# Editing a minibinder against a bacterial Cox17-like copper metallochaperone

A methionine on one of the target's strands lay at the heart of the binding site, offering both a backbone for strand pairing and a flexible, nonpolar side chain for packing. The target was a bacterial Cox17-like copper metallochaperone from Xanthomonadales, and the binder was a 65-residue miniprotein. All structures and binding changes described here were computed, and none was measured at the bench.

Target sequence: MNVALLRGLAVALSLMAGTEVHAAGRLTVEDAWIRAAPPGAMMLAGYMVLGNAGDAPVVLAAADSDAFGEVSMHRTVEEHGVARMRPLERVSVAPGQRVVFAPGGMHLMLMQPKRALHAGDRVTIRLMQTDGAATPVEFAVR

Starting binder: QDDPKIWAAVLKDGSIFKAVQLKNGKLLQVQAKNEAEAKEKIRKMMEKYKDDPEAYEALKKLLEL

Predicted starting complex, target first:
């Protein structure tokens, strides 16, 4: 009886220790796509919907992909008929928040594609958080 | 939504990307370390496109950004 209770307690402690996490963010990504561009384009744009299923903010600080020379986060501001794209150093997603990357707003700037990309192709882009976590995401070229 | 036909970006490392899309869908684009290099590349491209008024005028606007 006492040995069974001690074993039961050890299992509970192991489960709590195995599941005990500081308040932490949990990045989710939906509707990830890349806008197709003419052959030879040096830049493409990626879009997605970010979410956070965790208890603490998620902060994205970087992105990369084997398919591109550089991936970064930008936002578009239209000034005098010109789309000016400015870098975003970080993007925060609060618990339960949706952050939308969409045409005319925020986007992934995908510089120097390493191969031709056509509608229907799939590309992996890794989203990197300030805490060192990396989330690989499959983007569909549309 | 209609996309803008003229794009200008500063990348995180301070490098420059500029592009213009012509009515036929053709992209004219430059990437450069800084604004001075970007302008020089645009001027060279304008010489190449002297006989294409749409491209020339689009590049002139890109140069003046």
């Amino acid at each position: 009886m006492n040995v069974a209770l001690l074993r039961g307690l050890a299992v509970a402690l192991s489960l709590m220790a195995g599941t005990e996490v500081h308040a932490a963010g949990r990045l989710t990504v939906e509707d990830a796509w890349i806008r197709a561009a003419p052959p030879g384009a040096m830049m493409l744009a990626g879009y997605m919907v970010l979410g956070n299923a965790g208890d603490a903010p998620v902060v994205l600080a970087a992105a990369d992909s084997d398919a591109f020379g550089e991936v970064s986060m930008h936002r578009t501001v239209e000034e005098h008929g010109v789309a000016r794209m400015r870098p975003l150093e970080r993007v925060s997603v609060a618990p339960g928040q949706r952050v939308v990357f969409a045409p005319g707003g925020m986007h992934l700037m995908l510089m120097q594609p390493k191969r031709a990309l056509h509608a229907g192709d799939r590309v992996t882009i890794r989203l990197m958080q300030t805490d060192g976590a990396a989330t690989p995401v499959e983007f569909a070229v549309r | 939504q209609d996309d803008p036909k003229i794009w200008a970006a500063v990348l995180k490392d301070g490098s420059i990307f500029k592009a213009v899309q012509l009515k036929n869908g053709k992209l004219l684009q430059v990437q450069a370390k800084n604004e001075a290099e970007a302008k020089e590349k645009i001027r060279k491209m304008m010489e190449k496109y002297k006989d294409d008024p749409e491209a020339y005028e689009a590049l002139k606007k890109l140069l003046e950004l």

In the starting model, the binder's first strand paired with the target's Ala83 and the central methionine, Met85. Its second and third strands met the target between Gly40 and Met43, and at Met111 and Gln112. Every edit was made in the binder, and each variant was compared with the parent sequence, the best design up to that point.

## Ala8Val + Val10Glu

Both first-strand residues made backbone hydrogen bonds, Ala8 with the target's Ala83 and Met85, and Val10 with its His74 and Met85. The pair was predicted to strengthen binding and was carried forward. Those bonds persisted, and Glu10 added a salt bridge to the target's Arg86. Either that bridge or valine's preference for strands could have helped.

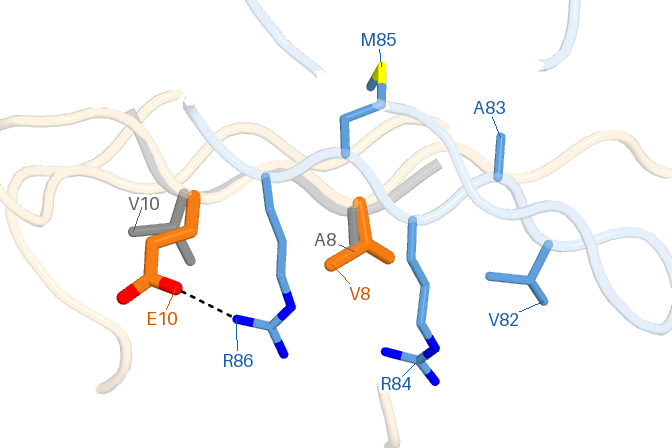
Ala8Val + Val10Glu beside target residues Val82 to Arg86, with old side chains in gray, new ones in orange and the target in blue. Throughout, dashed lines are the polar contacts of just the one model drawn; the text goes by what most predictions agree on, which may be fewer bonds.

## Leu11Val + Lys12Glu + Phe17Lys

Leu11 lay against the target's Met109, Lys12 met its Pro87 and formed a salt bridge with Glu89, and Phe17 rested on its Met42, Met43 and Met111. Together the edits were predicted to weaken binding severely, and the model found no reliable placement. Facing Glu89 with a like charge and putting lysine among methionines were both plausible causes.

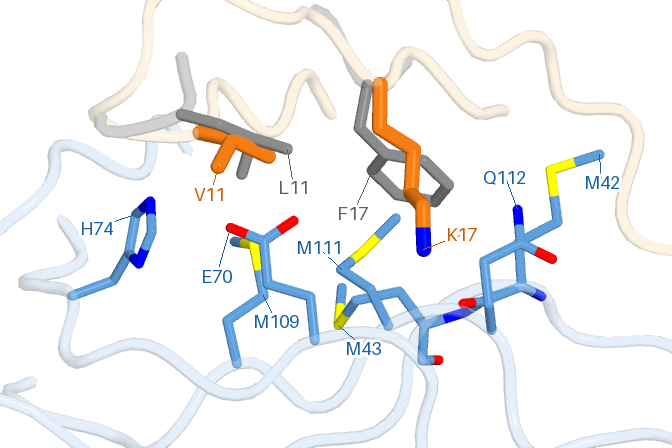
Phe17Lys and Leu11Val, overlaid on the parent's pose, near the target's Met42, Met43, Met109 and Met111.

## Asp2Glu

Asp2, in the binder's opening loop, had no lasting contact with the target. Predicted binding was essentially unchanged, and the parent sequence was retained. Glu2 also stayed clear of the interface, so its extra length probably mattered little.

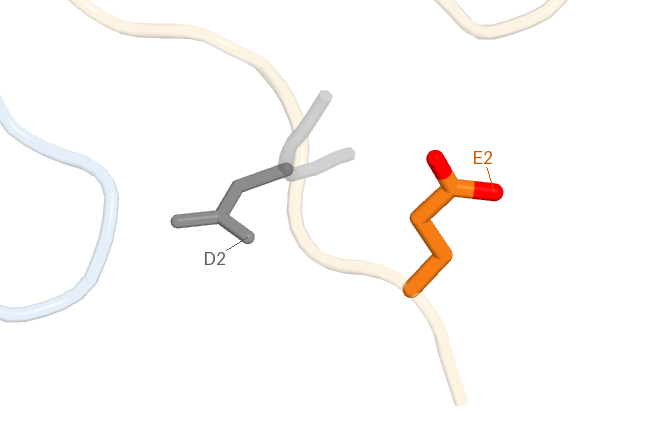
Asp2Glu, with the old binder overlaid on the new pose and no target residue close enough to draw.

## Lys5Ser + Val8Ala + Gln29Asp

Lys5 grazed the target's Gly81, and Val8 paired with its Ala83 and Met85. Gln29, on the third strand, hydrogen-bonded to the target backbone at Gly40 and Met42 while contacting Ala41 and Met42. The combination was predicted to weaken binding greatly, leaving the pose uncertain. Alanine had already been accommodated at position 8, so suspicion fell more on aspartate, which is shorter than glutamine and lacks its hydrogen-bond donor.

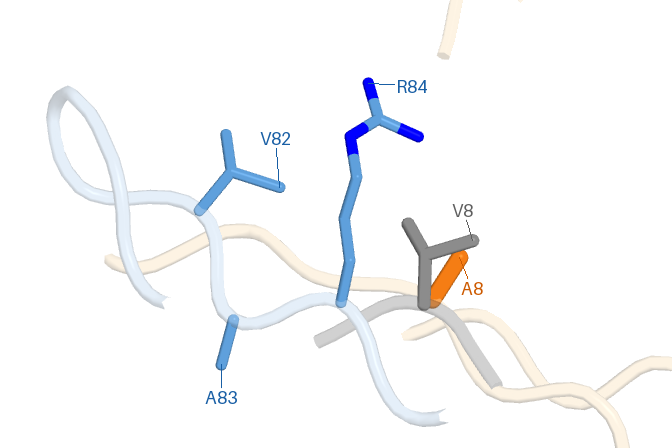
Val8Ala, overlaid on the parent's pose, beside the target's Val82, Ala83 and Arg84.

## Val8Tyr + Leu11Thr

Val8 supplied backbone bonds to the target's Ala83 and Met85, while Leu11 touched its Met109. This variant was predicted to weaken binding and was set aside. Both new residues kept those contacts, but the binder's Ala9 lost touch with Met109. A smaller, more polar threonine may have covered that methionine less well, although tyrosine could also have contributed.

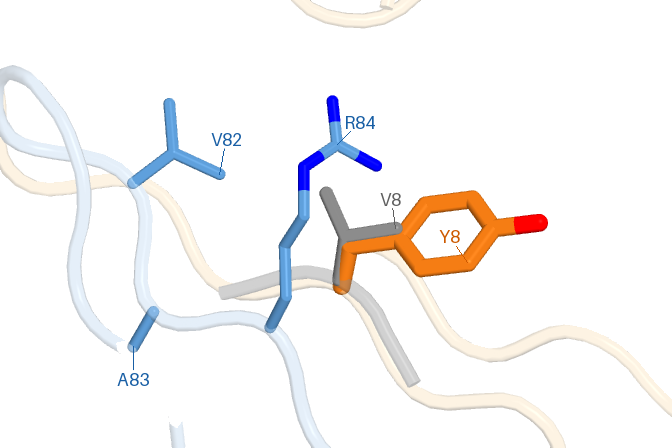
Val8Tyr beside the target's Val82, Ala83 and Arg84.

## Ala9Trp + Gln29Met

Ala9 sat against the target's Met85 and Met109, and Gln29 bonded to its Gly40 and Met42 backbone. The edits were predicted to weaken binding sharply, and no dependable complex emerged. Tryptophan may have been too large for alanine's space, and a methionine side chain could not reproduce glutamine's hydrogen bonds.

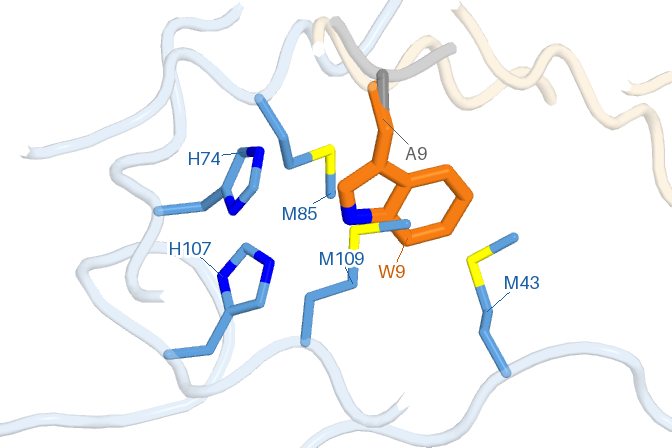
Ala9Trp among the target's Met43, His74, Met85, His107 and Met109.

## Ala9Leu + Lys12Glu + Leu65Phe

Ala9 contacted the target's Met85 and Met109, Lys12 its Pro87 and Glu89, and the terminal Leu65 its Val82. Again the prediction was for much weaker binding, without a trustworthy pose. Crowding at position 9 and repulsion from Glu89 were both reasonable explanations, but neither could be separated from the terminal edit.

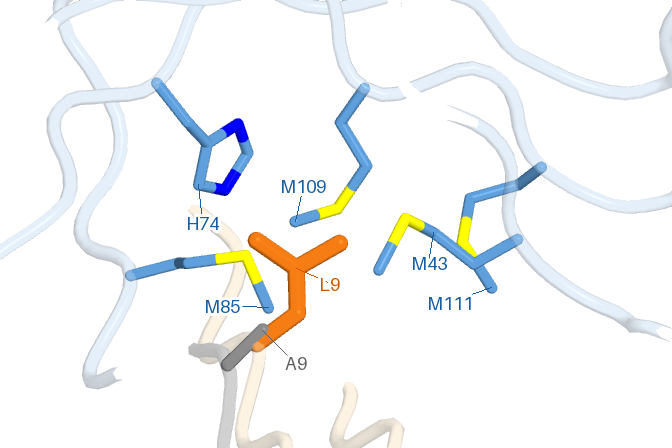
Ala9Leu, overlaid on the parent's pose, near the target's Met43, His74, Met85 and Met109.

## Ile6Phe

Ile6 leaned on the target's Val82 and made backbone bonds with its Gly81 and Ala83. This single edit was predicted to strengthen binding and entered the parent sequence. Phe6 had the same partners, so the contacts did not explain the gain, though a broader ring may have covered Val82 better.

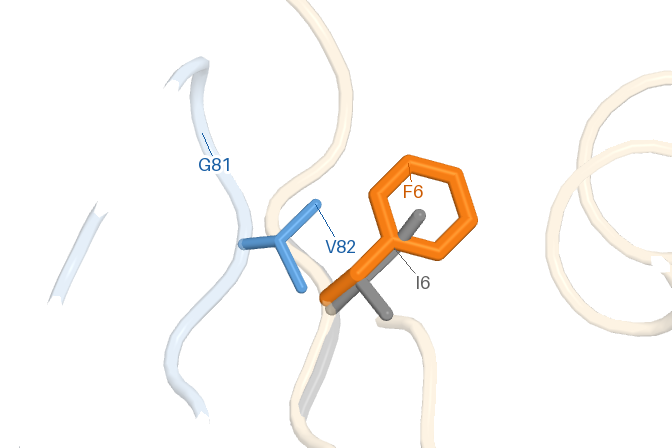
Ile6Phe beside the target's Gly81 and Val82.

## Val8Gln + Phe17Ile

Val8 paired with the target strand, and Phe17 lay across the target's Met42, Met43 and Met111. Replacing both was predicted to weaken binding substantially. Gln8 kept the pairing and added a hydrogen bond and packing with the target's Arg84, while Ile17 still reached all three methionines. However, binder-to-target links from Lys5 to Glu78, Glu10 to Arg86 and Gln31 to Gln112 disappeared, suggesting that local gains came at the expense of the wider fit.

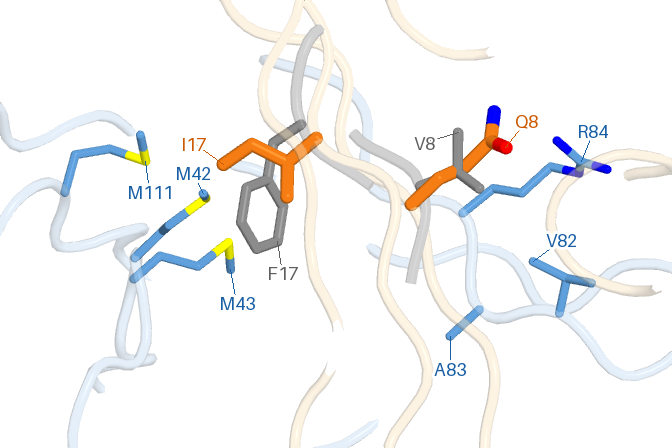
Val8Gln + Phe17Ile with the target's Met42, Met43, Arg84 and Met111.

## Phe6Met + Phe17Ile

Phe6 covered the target's Val82, and Phe17 its Met42, Met43 and Met111. Exchanging both rings was predicted to weaken binding, so the parent sequence stood. Met6 preserved the earlier contacts, but Ile17 missed Met42. Despite new packing by binder residues 7, 9 and 10, the links to the target's Glu78 and Gln112 were again lost. Flat aromatic faces may have suited these surfaces better.

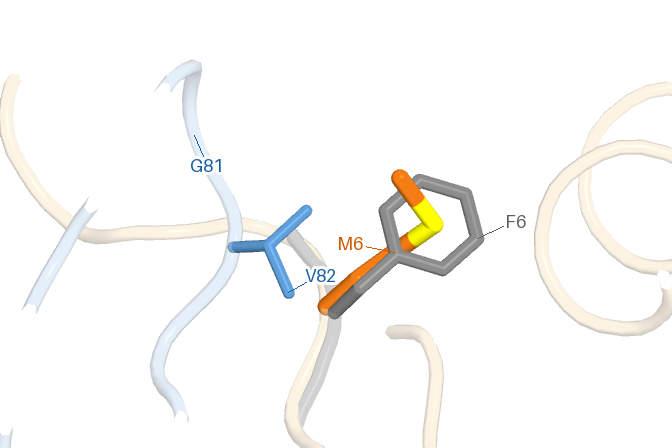
Phe6Met beside the target's Gly81 and Val82.

## Lys5Glu + Ala9Lys

Lys5 formed a salt bridge with the target's Glu78, and Ala9 nestled against its Met85 and Met109. These edits were predicted to weaken binding markedly. The binder shifted, with Glu5 reaching the target's Thr76, Met85 and Gly104, and Lys9 forming a salt bridge with its Glu70. Val8 lost its backbone bonds, and Phe6 paired with Met85 instead. The new polar contacts apparently did not compensate for the displaced strand.

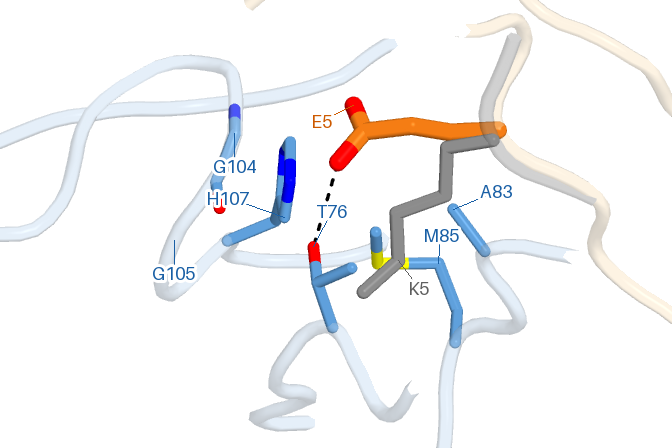
Lys5Glu near the target's Thr76, Met85 and Gly104, with the old binder overlaid on the new pose.

## Asp3Glu + Trp7Phe + Leu11Phe

By this stage Asp3 had no persistent target contact, Trp7 lay on the target's Ala83 and Met85, and Leu11 only brushed its Glu70, His74, Pro87 and Met109. The trio was predicted to strengthen binding and became the parent sequence. Glu3 remained free and Phe7 kept tryptophan's partners, while Phe11 settled against the target's Glu70, His74, Met109 and Met111. That fuller packing was a likely contributor, though it was not tested alone. Meanwhile, Ala9 lost contact with the target's Met109, and Glu10 lost its bridge to Arg86.

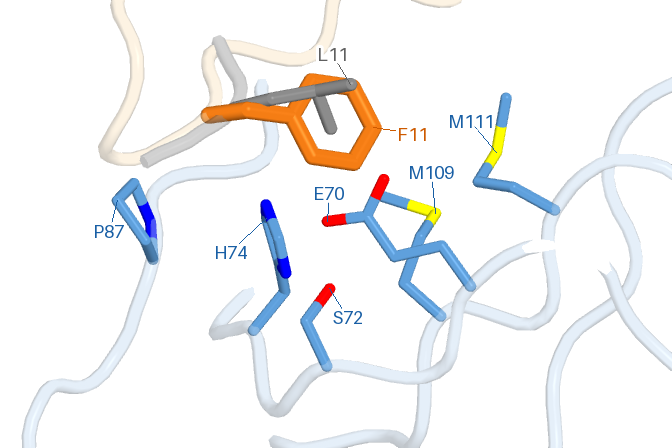
Leu11Phe among the target's Glu70, His74, Met109 and Met111.

## Glu10Thr

Glu10 now engaged the target's His74 and Met85 only through its backbone. Threonine was predicted to leave binding about the same and was not adopted. It made the same bonds, suggesting that this side chain mattered little in this background.

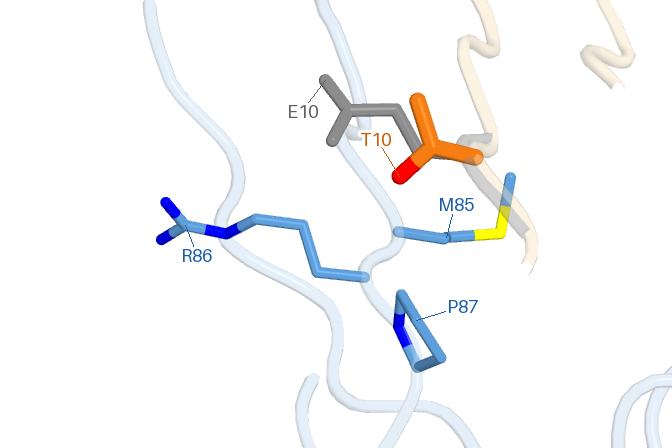
Glu10Thr beside the target's Met85, Arg86 and Pro87.

## Gln29Ala

Gln29 still bonded to the target backbone at Gly40 and Met42 and rested against Ala41 and Met42. Shortening it was, on its own, predicted to weaken binding drastically. Ala29 merely grazed Met42, while the binder's Leu27 and Phe17 lost the target's Ala41 and Met111, respectively. Glutamine therefore appeared to anchor this side of the interface, consistent with the earlier variants containing aspartate or methionine here.

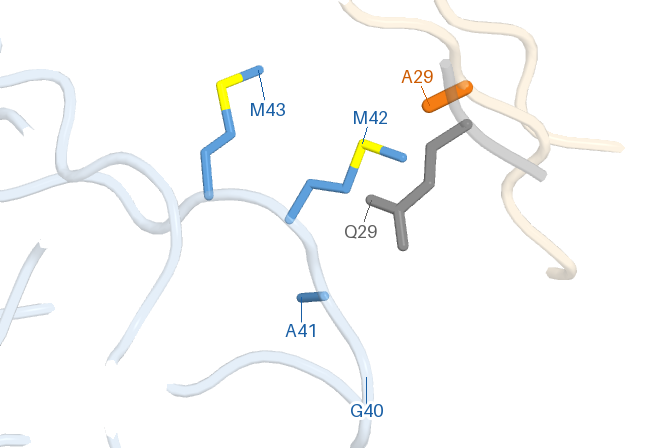
Gln29Ala beside target residues Gly40 to Met43.

## Glu10Thr + Gln21Ile + Gln31Ile

Glu10 made backbone bonds to the target's His74 and Met85, Gln21 skimmed its Pro38, and Gln31 hydrogen-bonded to its Gln112. No appreciable change in binding was predicted, and the parent sequence was kept. Thr10 retained its bonds, Ile21 made no lasting contact, and Ile31 lay against the target's Met42, Met111 and Gln112, while Phe17 lost Met42. Nonpolar packing may have roughly offset the lost contacts.

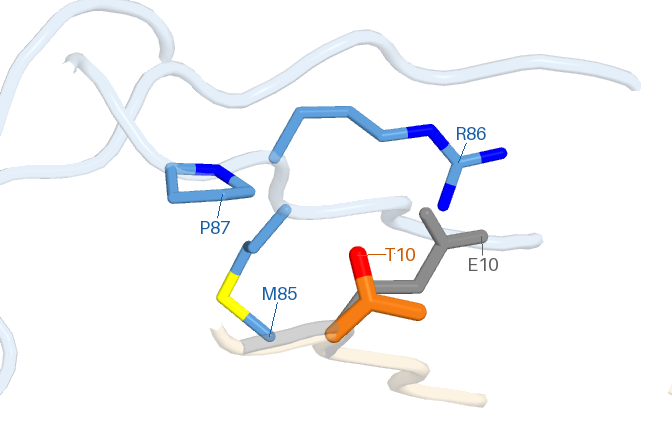
Glu10Thr, within the three-edit variant, beside the target's Met85, Arg86 and Pro87.

## Phe6Leu + Phe11Tyr + Gln29Thr

Phe6 contacted the target's Val82 and Ala83, Phe11 its Glu70, His74, Met109 and Met111, and Gln29 its Gly40 to Met42 loop. The variant was predicted to weaken binding profoundly and yielded no credible pose. Threonine was probably too short to replace the glutamine anchor, which left the effects of leucine and tyrosine unresolved.

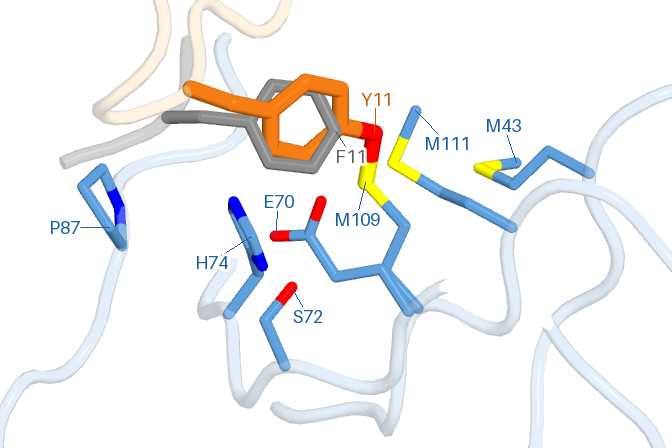
Phe11Tyr near the target's Glu70, His74, Met109 and Met111.

## Final design and the target's preferences

The best design carried Asp3Glu + Ile6Phe + Trp7Phe + Ala8Val + Val10Glu + Leu11Phe. It had a confidently modelled interface and was predicted to bind far more strongly than the starting binder.

Final binder: QDEPKFFVAEFKDGSIFKAVQLKNGKLLQVQAKNEAEAKEKIRKMMEKYKDDPEAYEALKKLLEL

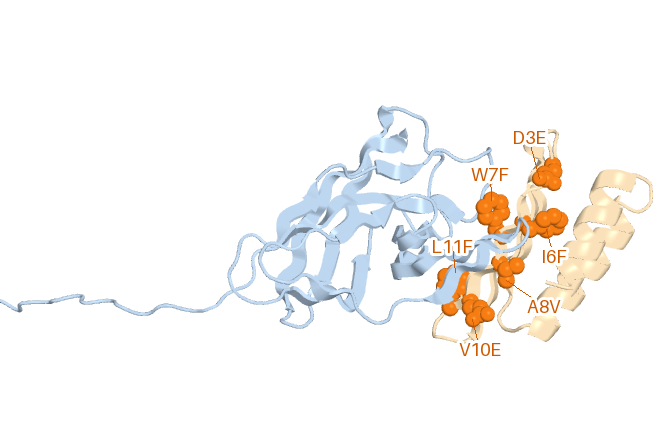
The final complex, with the target in pale blue, the binder in pale orange and side chains differing from the start as orange spheres.

The predictions favored a binder strand whose backbone at positions 6, 8 and 10 paired with the target's Ala83 and Met85. Valine suited position 8, while position 10 accepted glutamate or threonine. Phenylalanine was favored at position 6 against the target's Val82, and the best design also used it at 7, 11 and 17 against the methionine-rich surface. Gln29, bonded to the target backbone at Gly40 and Met42, was the clearest side-chain requirement, whereas positions 2, 21 and 31 appeared tolerant.

The predictions argued most directly against removing that glutamine. They also disfavored enlarging Ala9, placing an acid at position 12 opposite the target's Glu89, and giving up the ring at position 17, although each of these was tested only alongside other edits.